Scientist: The target is the response regulatory domain of Arabidopsis thaliana APRR5: RVLLVEADDSTRQIIAALLRKCSYRVAAVPDGLKAWEMLKGKPESVDLILTEVDLPSISGYALLTLIMEHDICKNIPVIMMSTQDSVNTVYKCMLKGAADYLVKPLRRNELRNLWQHVW

The starting binder is a nanobody: QVQLVESGGGLVQPGGSLRLSCAASGFTSRISSFNHLGWFRQAPGQGLEAVAFITVPSGRTYYADSVKGRFTISRDNSKNTLYLQMNSLRAEDTAVYYCAANRRNDPIIGDVTSYWGQGTLVTVSS

A model of the two together, with the target as the first chain:
């Protein structure tokens, strides 16, 4: 039910494991194109998207833009994550419609509390 | 609609401190309903600079590099107020400071935040 988009294999596996420990069902993909194809195929199967900002092929910001322009997908909350804490990057993401922005390394409480965005 | 009113600006010497307040009022003005709230500033002859933001619901705070370690953004939902504590002020912090906020569902026009205050002047001078 959570779509995790993270290019780094180690980081992707760690975050997926932490999410599963918090009882989330996780689909993890390594890039924005695979994420977008999965969303277009079955948009109703995804309740929340957690994506890295810096992705190969399609950036996380570009993925956010595609999601927010899609009639069905735009209702799915998109949470951005990044090692960057630049105020300008956060502002642009939030203005484009991101539900939240989290700075890596992610805290277990932050992952546990992702439900606040789905309600 | 939503109204944002800044206060707390003034003249202060370098190294001094000020605390800015931004009170929200009007219909649907609860600051807990915004997806981001923050402060911008504009020095004379300069463009608008993002200073600090809080994102909701996580409560994470973000700062421009020029103010990290000196400024602290916070909010008090019971008073419906956003704050900016400014310490170790420098002459380059002289600017008009604006409170700004947006809700996730508000229309986005021209890539700018929908709600802005009128501004409060901060002058840092010997």
């Amino acid at each position: 039910r959570v779509l995790l988009v993270e290019a780094d294999d180690s980081t992707r596996q760690i975050i997926a494991a932490l999410l599963r420990k918090c009882s989330y069902r996780v689909a993890a993909v390594p890039d924005g194109l695979k994420a977008w194809e999965m969303l277009k195929g079955k948009p109703e199967s995804v309740d929340l998207i957690l994506t890295e900002v810096d992705l190969p092929s399609i950036s996380g910001y570009a993925l956010l833009t595609l999601i927010m322009e899609h009639d069905i997908c735009k209702n799915i909350p998109v949470i951005m994550m990044s090692t960057q804490d630049s105020v300008n990057t956060v502002y642009k993401c939030m203005l484009k419609g991101a539900a939240d922005y989290l700075v890596k390394p992610l805290r277990r409480n932050e992952l546990r509390n992702l439900w606040q965005h789905v309600w | 609609q939503v109204q944002l009113v800044e206060s707390g600006g003034g003249l202060v010497q370098p190294g001094g401190s000020l605390r800015l307040s931004c009170a929200a009022s009007g219909f649907t003005s609860r600051i807990s309903s915004f997806n981001h709230l923050g402060w911008f500033r504009q020095a004379p002859g300069q463009g608008l600079e993002a200073v600090a933001f809080i994102t909701v619901p996580s409560g994470r705070t973000y700062y421009a590099d020029s103010v990290k370690g000196r400024f602290t953004i916070s909010r008090d939902n019971s008073k419906n107020t956003l704050y900016l504590q400014m310490n170790s002020l420098r002459a380059e912090d002289t600017a008009v400071y604006y409170c700004a906020a947006n809700r996730r569902n508000d229309p986005i026009i021209g890539d700018v935040t929908s709600y802005w205050g009128q501004g409060t002047l901060v002058t840092v001078s010997s």

How does it sit?

Colleague: All structures and outcomes here are computed, and none has been measured. Numbering runs sequentially along each chain, without an antibody scheme. Binder H36, F40, F53 and I108 cover a helical patch formed by target V87, Y91, M94 and L95. CDR2 hydrogen-bonds along the target strand from D100 to V103, while binder R60 and K68 form salt bridges with target E110 and D85, respectively.

Scientist: In the first round, would the binder lose grip with N35A and R104M?

Colleague: Yes, its predicted grip loosens. Binder N35 hydrogen-bonds to the backbone of target M94, which an alanine side chain cannot do, while binder R104 only grazes the target. The variant has no reliable pose, and neither mutation can be singled out.

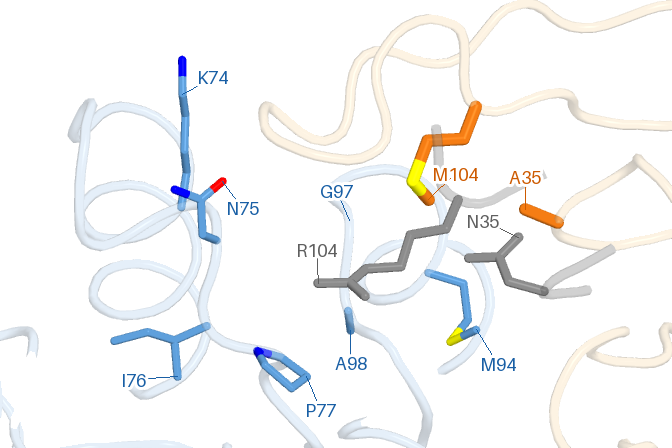
Binder N35A and R104M near target K74, M94 and G97, with old side chains gray, new ones orange and target residues blue. Here and below, any dashes link polar atoms that lie close in one sampled model; some don't hold up in repeat predictions, and the text doesn't count them.

Scientist: If the binder carried F53Y and S58D, would binding get stronger?

Colleague: No, it is predicted to weaken. Binder F53 rests against target V87 and Y91, and binder S58 hydrogen-bonds to target D100. A hydroxyl in that greasy patch or an acid beside an acid could be costly, though the variant's placement is uncertain.

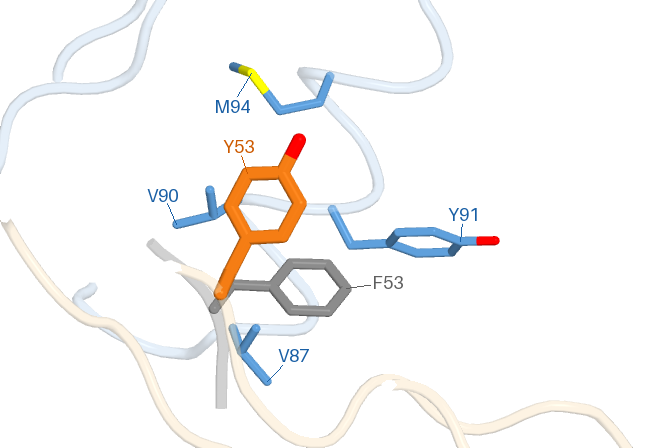
Binder F53Y with target V87, V90, Y91 and M94.

Scientist: Is binding worse or better with H36E and S58W?

Colleague: Worse, by prediction. H36E would bring charge to target Y91 and M94, while S58W replaces a small hydrogen-bonding partner of target D100 with a bulky ring. Either could hurt, and no dependable pose emerges.

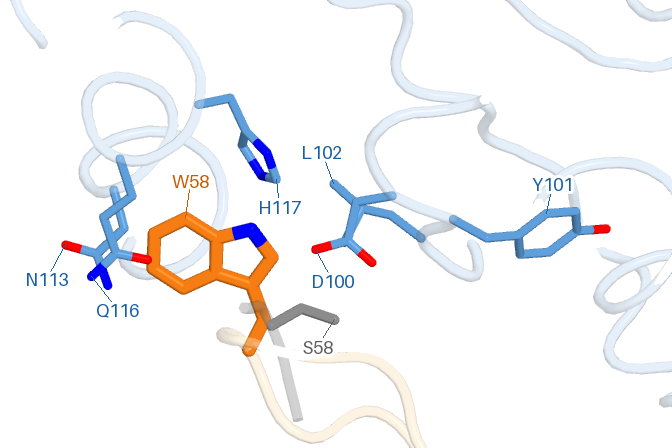
Binder S58W, laid onto the earlier design's pose, with target D100, L102 and H117.

Scientist: Briefly: P57K with R60Q, and binding?

Colleague: Essentially no predicted effect, so the working design stays. Binder K57 meets target H117 as the proline does. Binder Q60 gives up the salt bridge to target E110 and the bond to target V103's backbone, suggesting these are dispensable or compensated.

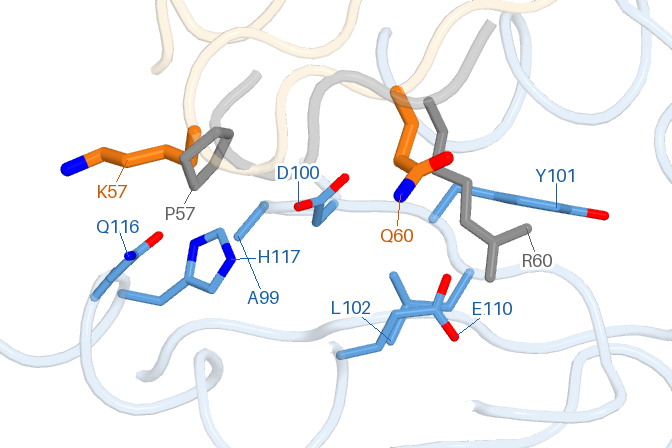
Binder P57K and R60Q with target L102, E110 and H117.

Scientist: Would a variant with R60P and Y62L lose grip?

Colleague: Yes, its modelled grip loosens. Binder Y62 spans the target's helix and strand, hydrogen-bonding to the backbone of target Y101. Leucine lacks that reach and hydroxyl, and proline may distort CDR2, but without a trustworthy pose both explanations are tentative.

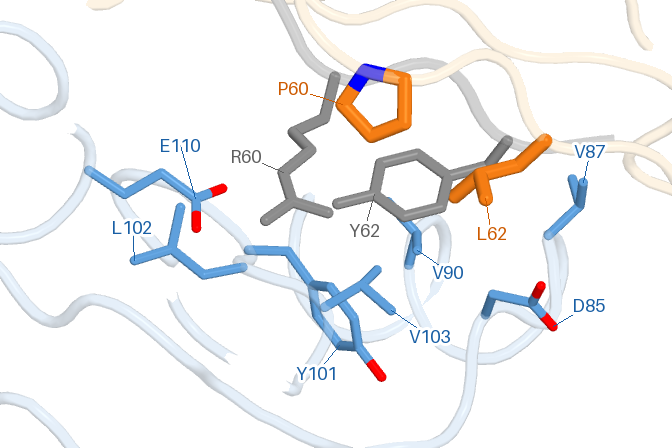
Binder R60P and Y62L with target V90, Y101, V103 and E110.

Scientist: Would H36L make binding stronger?

Colleague: Yes, it is predicted to strengthen, and this becomes the working design. Leucine touches target Y91 and M94 as histidine does, but its nonpolar side chain probably suits the ring and thioether better. Binder N102 also gains a hydrogen bond to target M94's backbone, and the backbone of binder D111 gains one to target Y91.

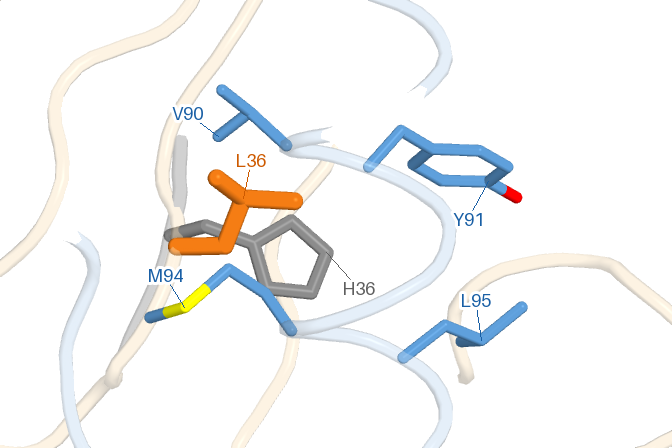
Binder H36L with target V90, Y91, M94 and L95.

Scientist: Is binding worse or better with N35W?

Colleague: Worse, as computed. In the working design, binder N35 bonds to the backbones of target M94 and A98. Tryptophan keeps only the latter bond, and binder N102 and R104 lose contacts too, so its bulk may displace CDR3.

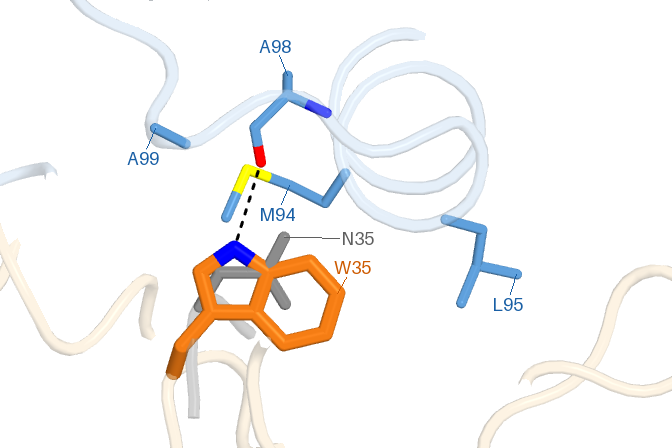
Binder N35W with target M94, L95, A98 and A99.

Scientist: Briefly: R60Q alone, and binding?

Colleague: Little predicted change, and arginine stays. Glutamine trades the salt bridge with target E110 for a hydrogen bond, and leans on target L102 instead of V103. It also removes a positive charge near target R107, so gains and losses may cancel.

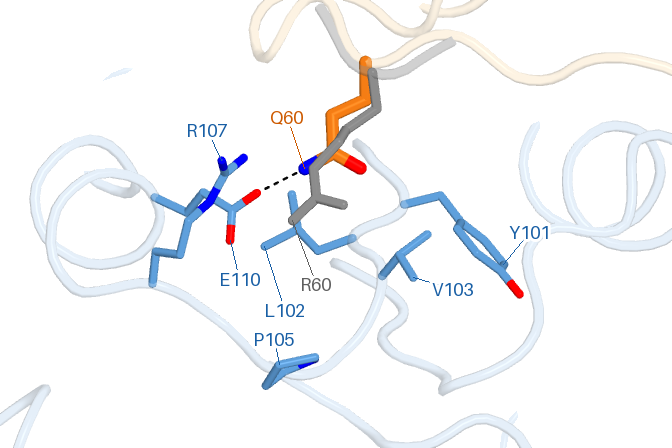
Binder R60Q with target L102, V103, R107 and E110.

Scientist: Would the binder lose grip with L36Y and N102P?

Colleague: Yes, its predicted grip loosens greatly. Binder L36 and N102 together engage target Y91, M94 and L95. Tyrosine may crowd that patch, while proline removes a hydrogen-bonding side chain and constrains CDR3. The variant cannot be placed reliably, so the cause remains open.

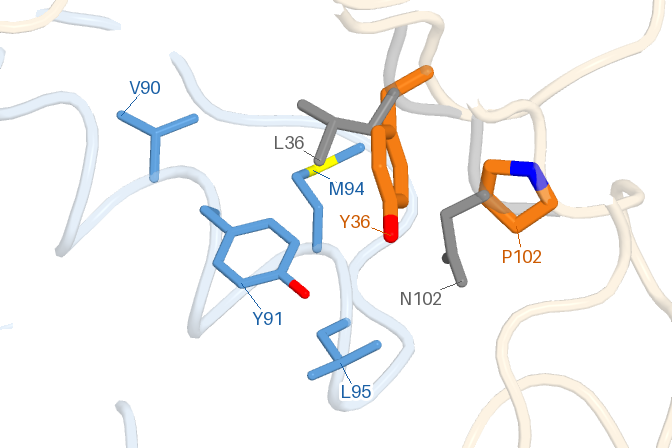
Binder L36Y and N102P with target Y91, M94 and L95.

Scientist: If the binder carried L36E, would binding get stronger?

Colleague: No, it is expected to weaken instead. Glutamate still reaches target Y91 and M94, but burying a charge there probably costs energy. Neighbouring binder N35 also exchanges its bonds to the backbone at target M94 and A98 for bonding at A99.

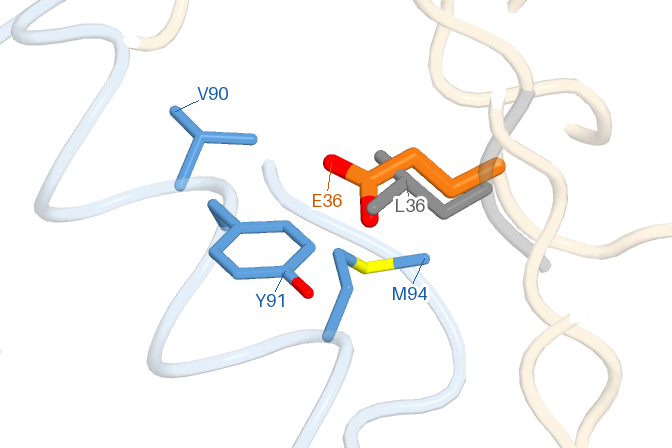
Binder L36E with target V90, Y91 and M94.

Scientist: Is binding worse or better with F53I and T113M?

Colleague: Better, by prediction, and both enter the working design. Binder I53 keeps target V87 and Y91 and adds V90, while binder M113 lies against target Y91. Several hydrogen bonds disappear, so improved nonpolar packing may outweigh them. This round cannot divide the credit between the mutations.

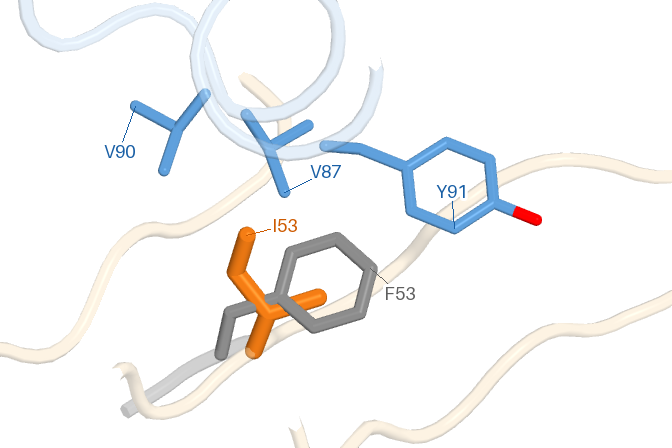
Binder F53I with target V87, V90 and Y91.

Scientist: Briefly: R60G with M113F, and binding?

Colleague: The pair impairs predicted binding. Glycine abandons target V103 and E110 and may make CDR2 floppier. Binder F113 keeps target Y91 and adds L95, but touching more residues need not mean fitting better. Either mutation could contribute.

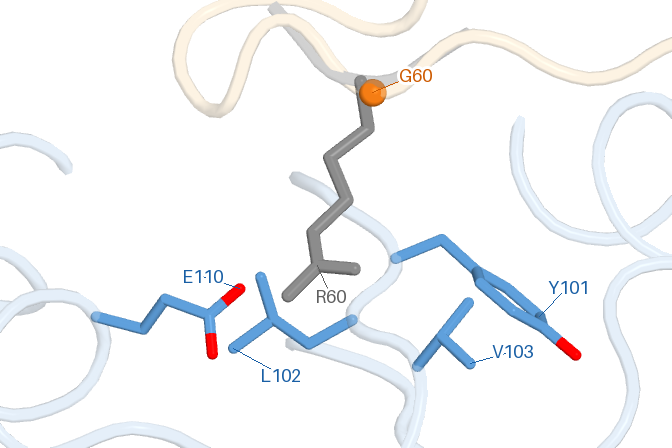
Binder R60G with target L102, V103 and E110.

Scientist: Would a variant with R104K and M113Y lose grip?

Colleague: Yes, its computed grip loosens. Binder R104 now sits against target G97 and A99, bonding to the former's backbone, whereas lysine only brushes them. Binder Y113 contacts target L95 in place of Y91. Both losses are plausible causes.

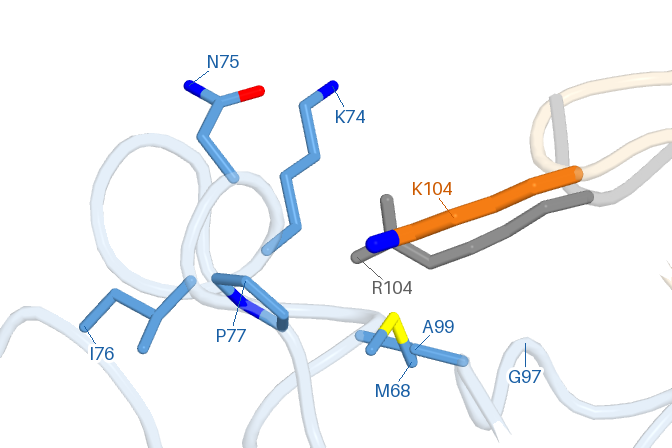
Binder R104K with target P77, G97 and A99.

Scientist: With I53F and V56L, would binding get stronger?

Colleague: Yes, it is predicted to, and both are carried forward. Restored binder F53 meets target V87 and Y91 but drops V90, and binder L56, like valine, merely skims target A99 and D100. Those contacts don't explain the gain. It may be indirect, since binder N35 and T55 gain bonds to the backbones of target A99 and Y101, and binder I108 regains target L95.

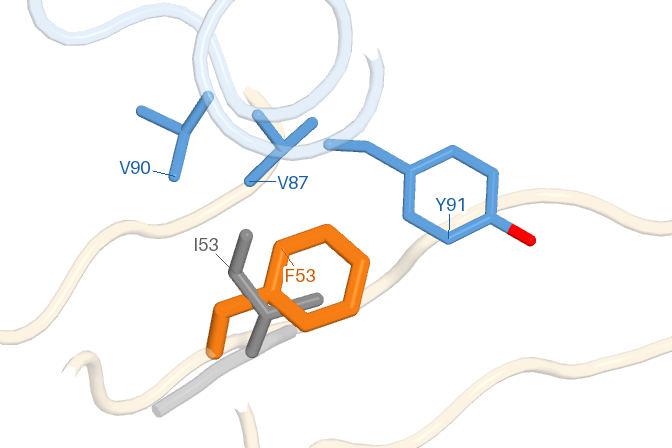
Binder I53F with target V87, V90 and Y91.

Scientist: Is binding worse or better with V112I?

Colleague: Neither; predicted binding is about the same, and valine stays. Both side chains hardly reach target Y91 and L95, so the extra carbon probably has little to do.

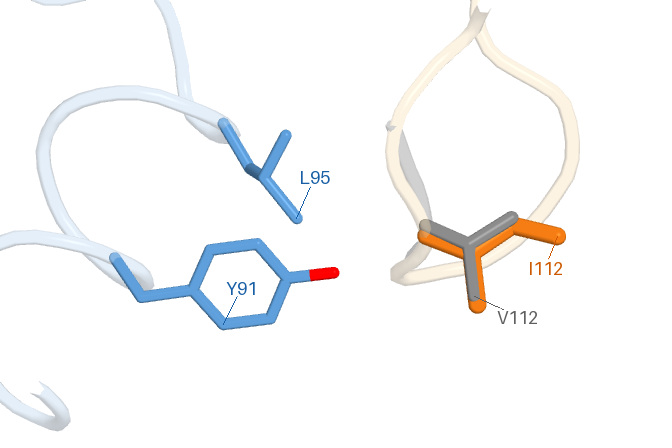
Binder V112I with target Y91 and L95.

Scientist: Which design ranks best overall?

Colleague: The one carrying H36L, V56L and T113M. Its predicted binding is far better than the starting design's, with moderate confidence in the modelled interface. Its sequence is: QVQLVESGGGLVQPGGSLRLSCAASGFTSRISSFNLLGWFRQAPGQGLEAVAFITLPSGRTYYADSVKGRFTISRDNSKNTLYLQMNSLRAEDTAVYYCAANRRNDPIIGDVMSYWGQGTLVTVSS

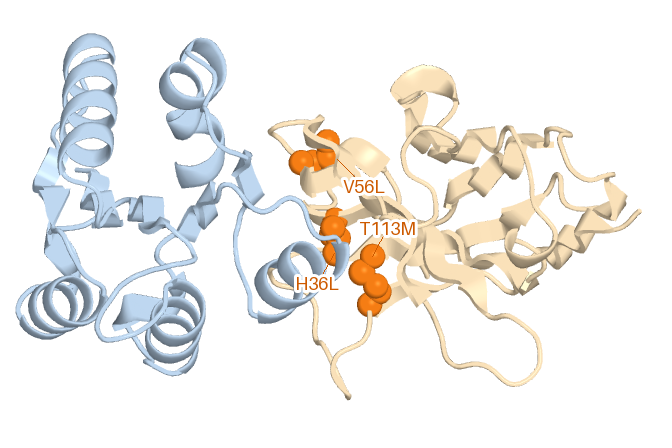
The whole final complex, with the target pale blue, the binder pale orange and binder mutations H36L, V56L and T113M as orange spheres.

Scientist: What does this target want from a binder?

Colleague: The predictions favor nonpolar cover over target V87, Y91, M94 and L95. Leucine at binder position 36 has the clearest support, outranking histidine and glutamate in single mutations. Binder M113 and L56 each arrive in a favorable pair, and both phenylalanine and isoleucine appear workable at binder position 53.

Along the target's strand and the loop before it, the predictions favor keeping the polar contacts of binder N35, T55, S58 and Y62, with binder R104 alongside, although only N35 is tested alone. Binder position 60 accepts arginine or glutamine, both able to reach target E110.

They argue against glutamate at binder position 36 and tryptophan at 35. With less certainty, because the mutations come in pairs, they disfavor tyrosine at 36 or 53, aspartate or tryptophan at 58, glycine at 60, proline at 60 or 102, and aromatic rings at 113.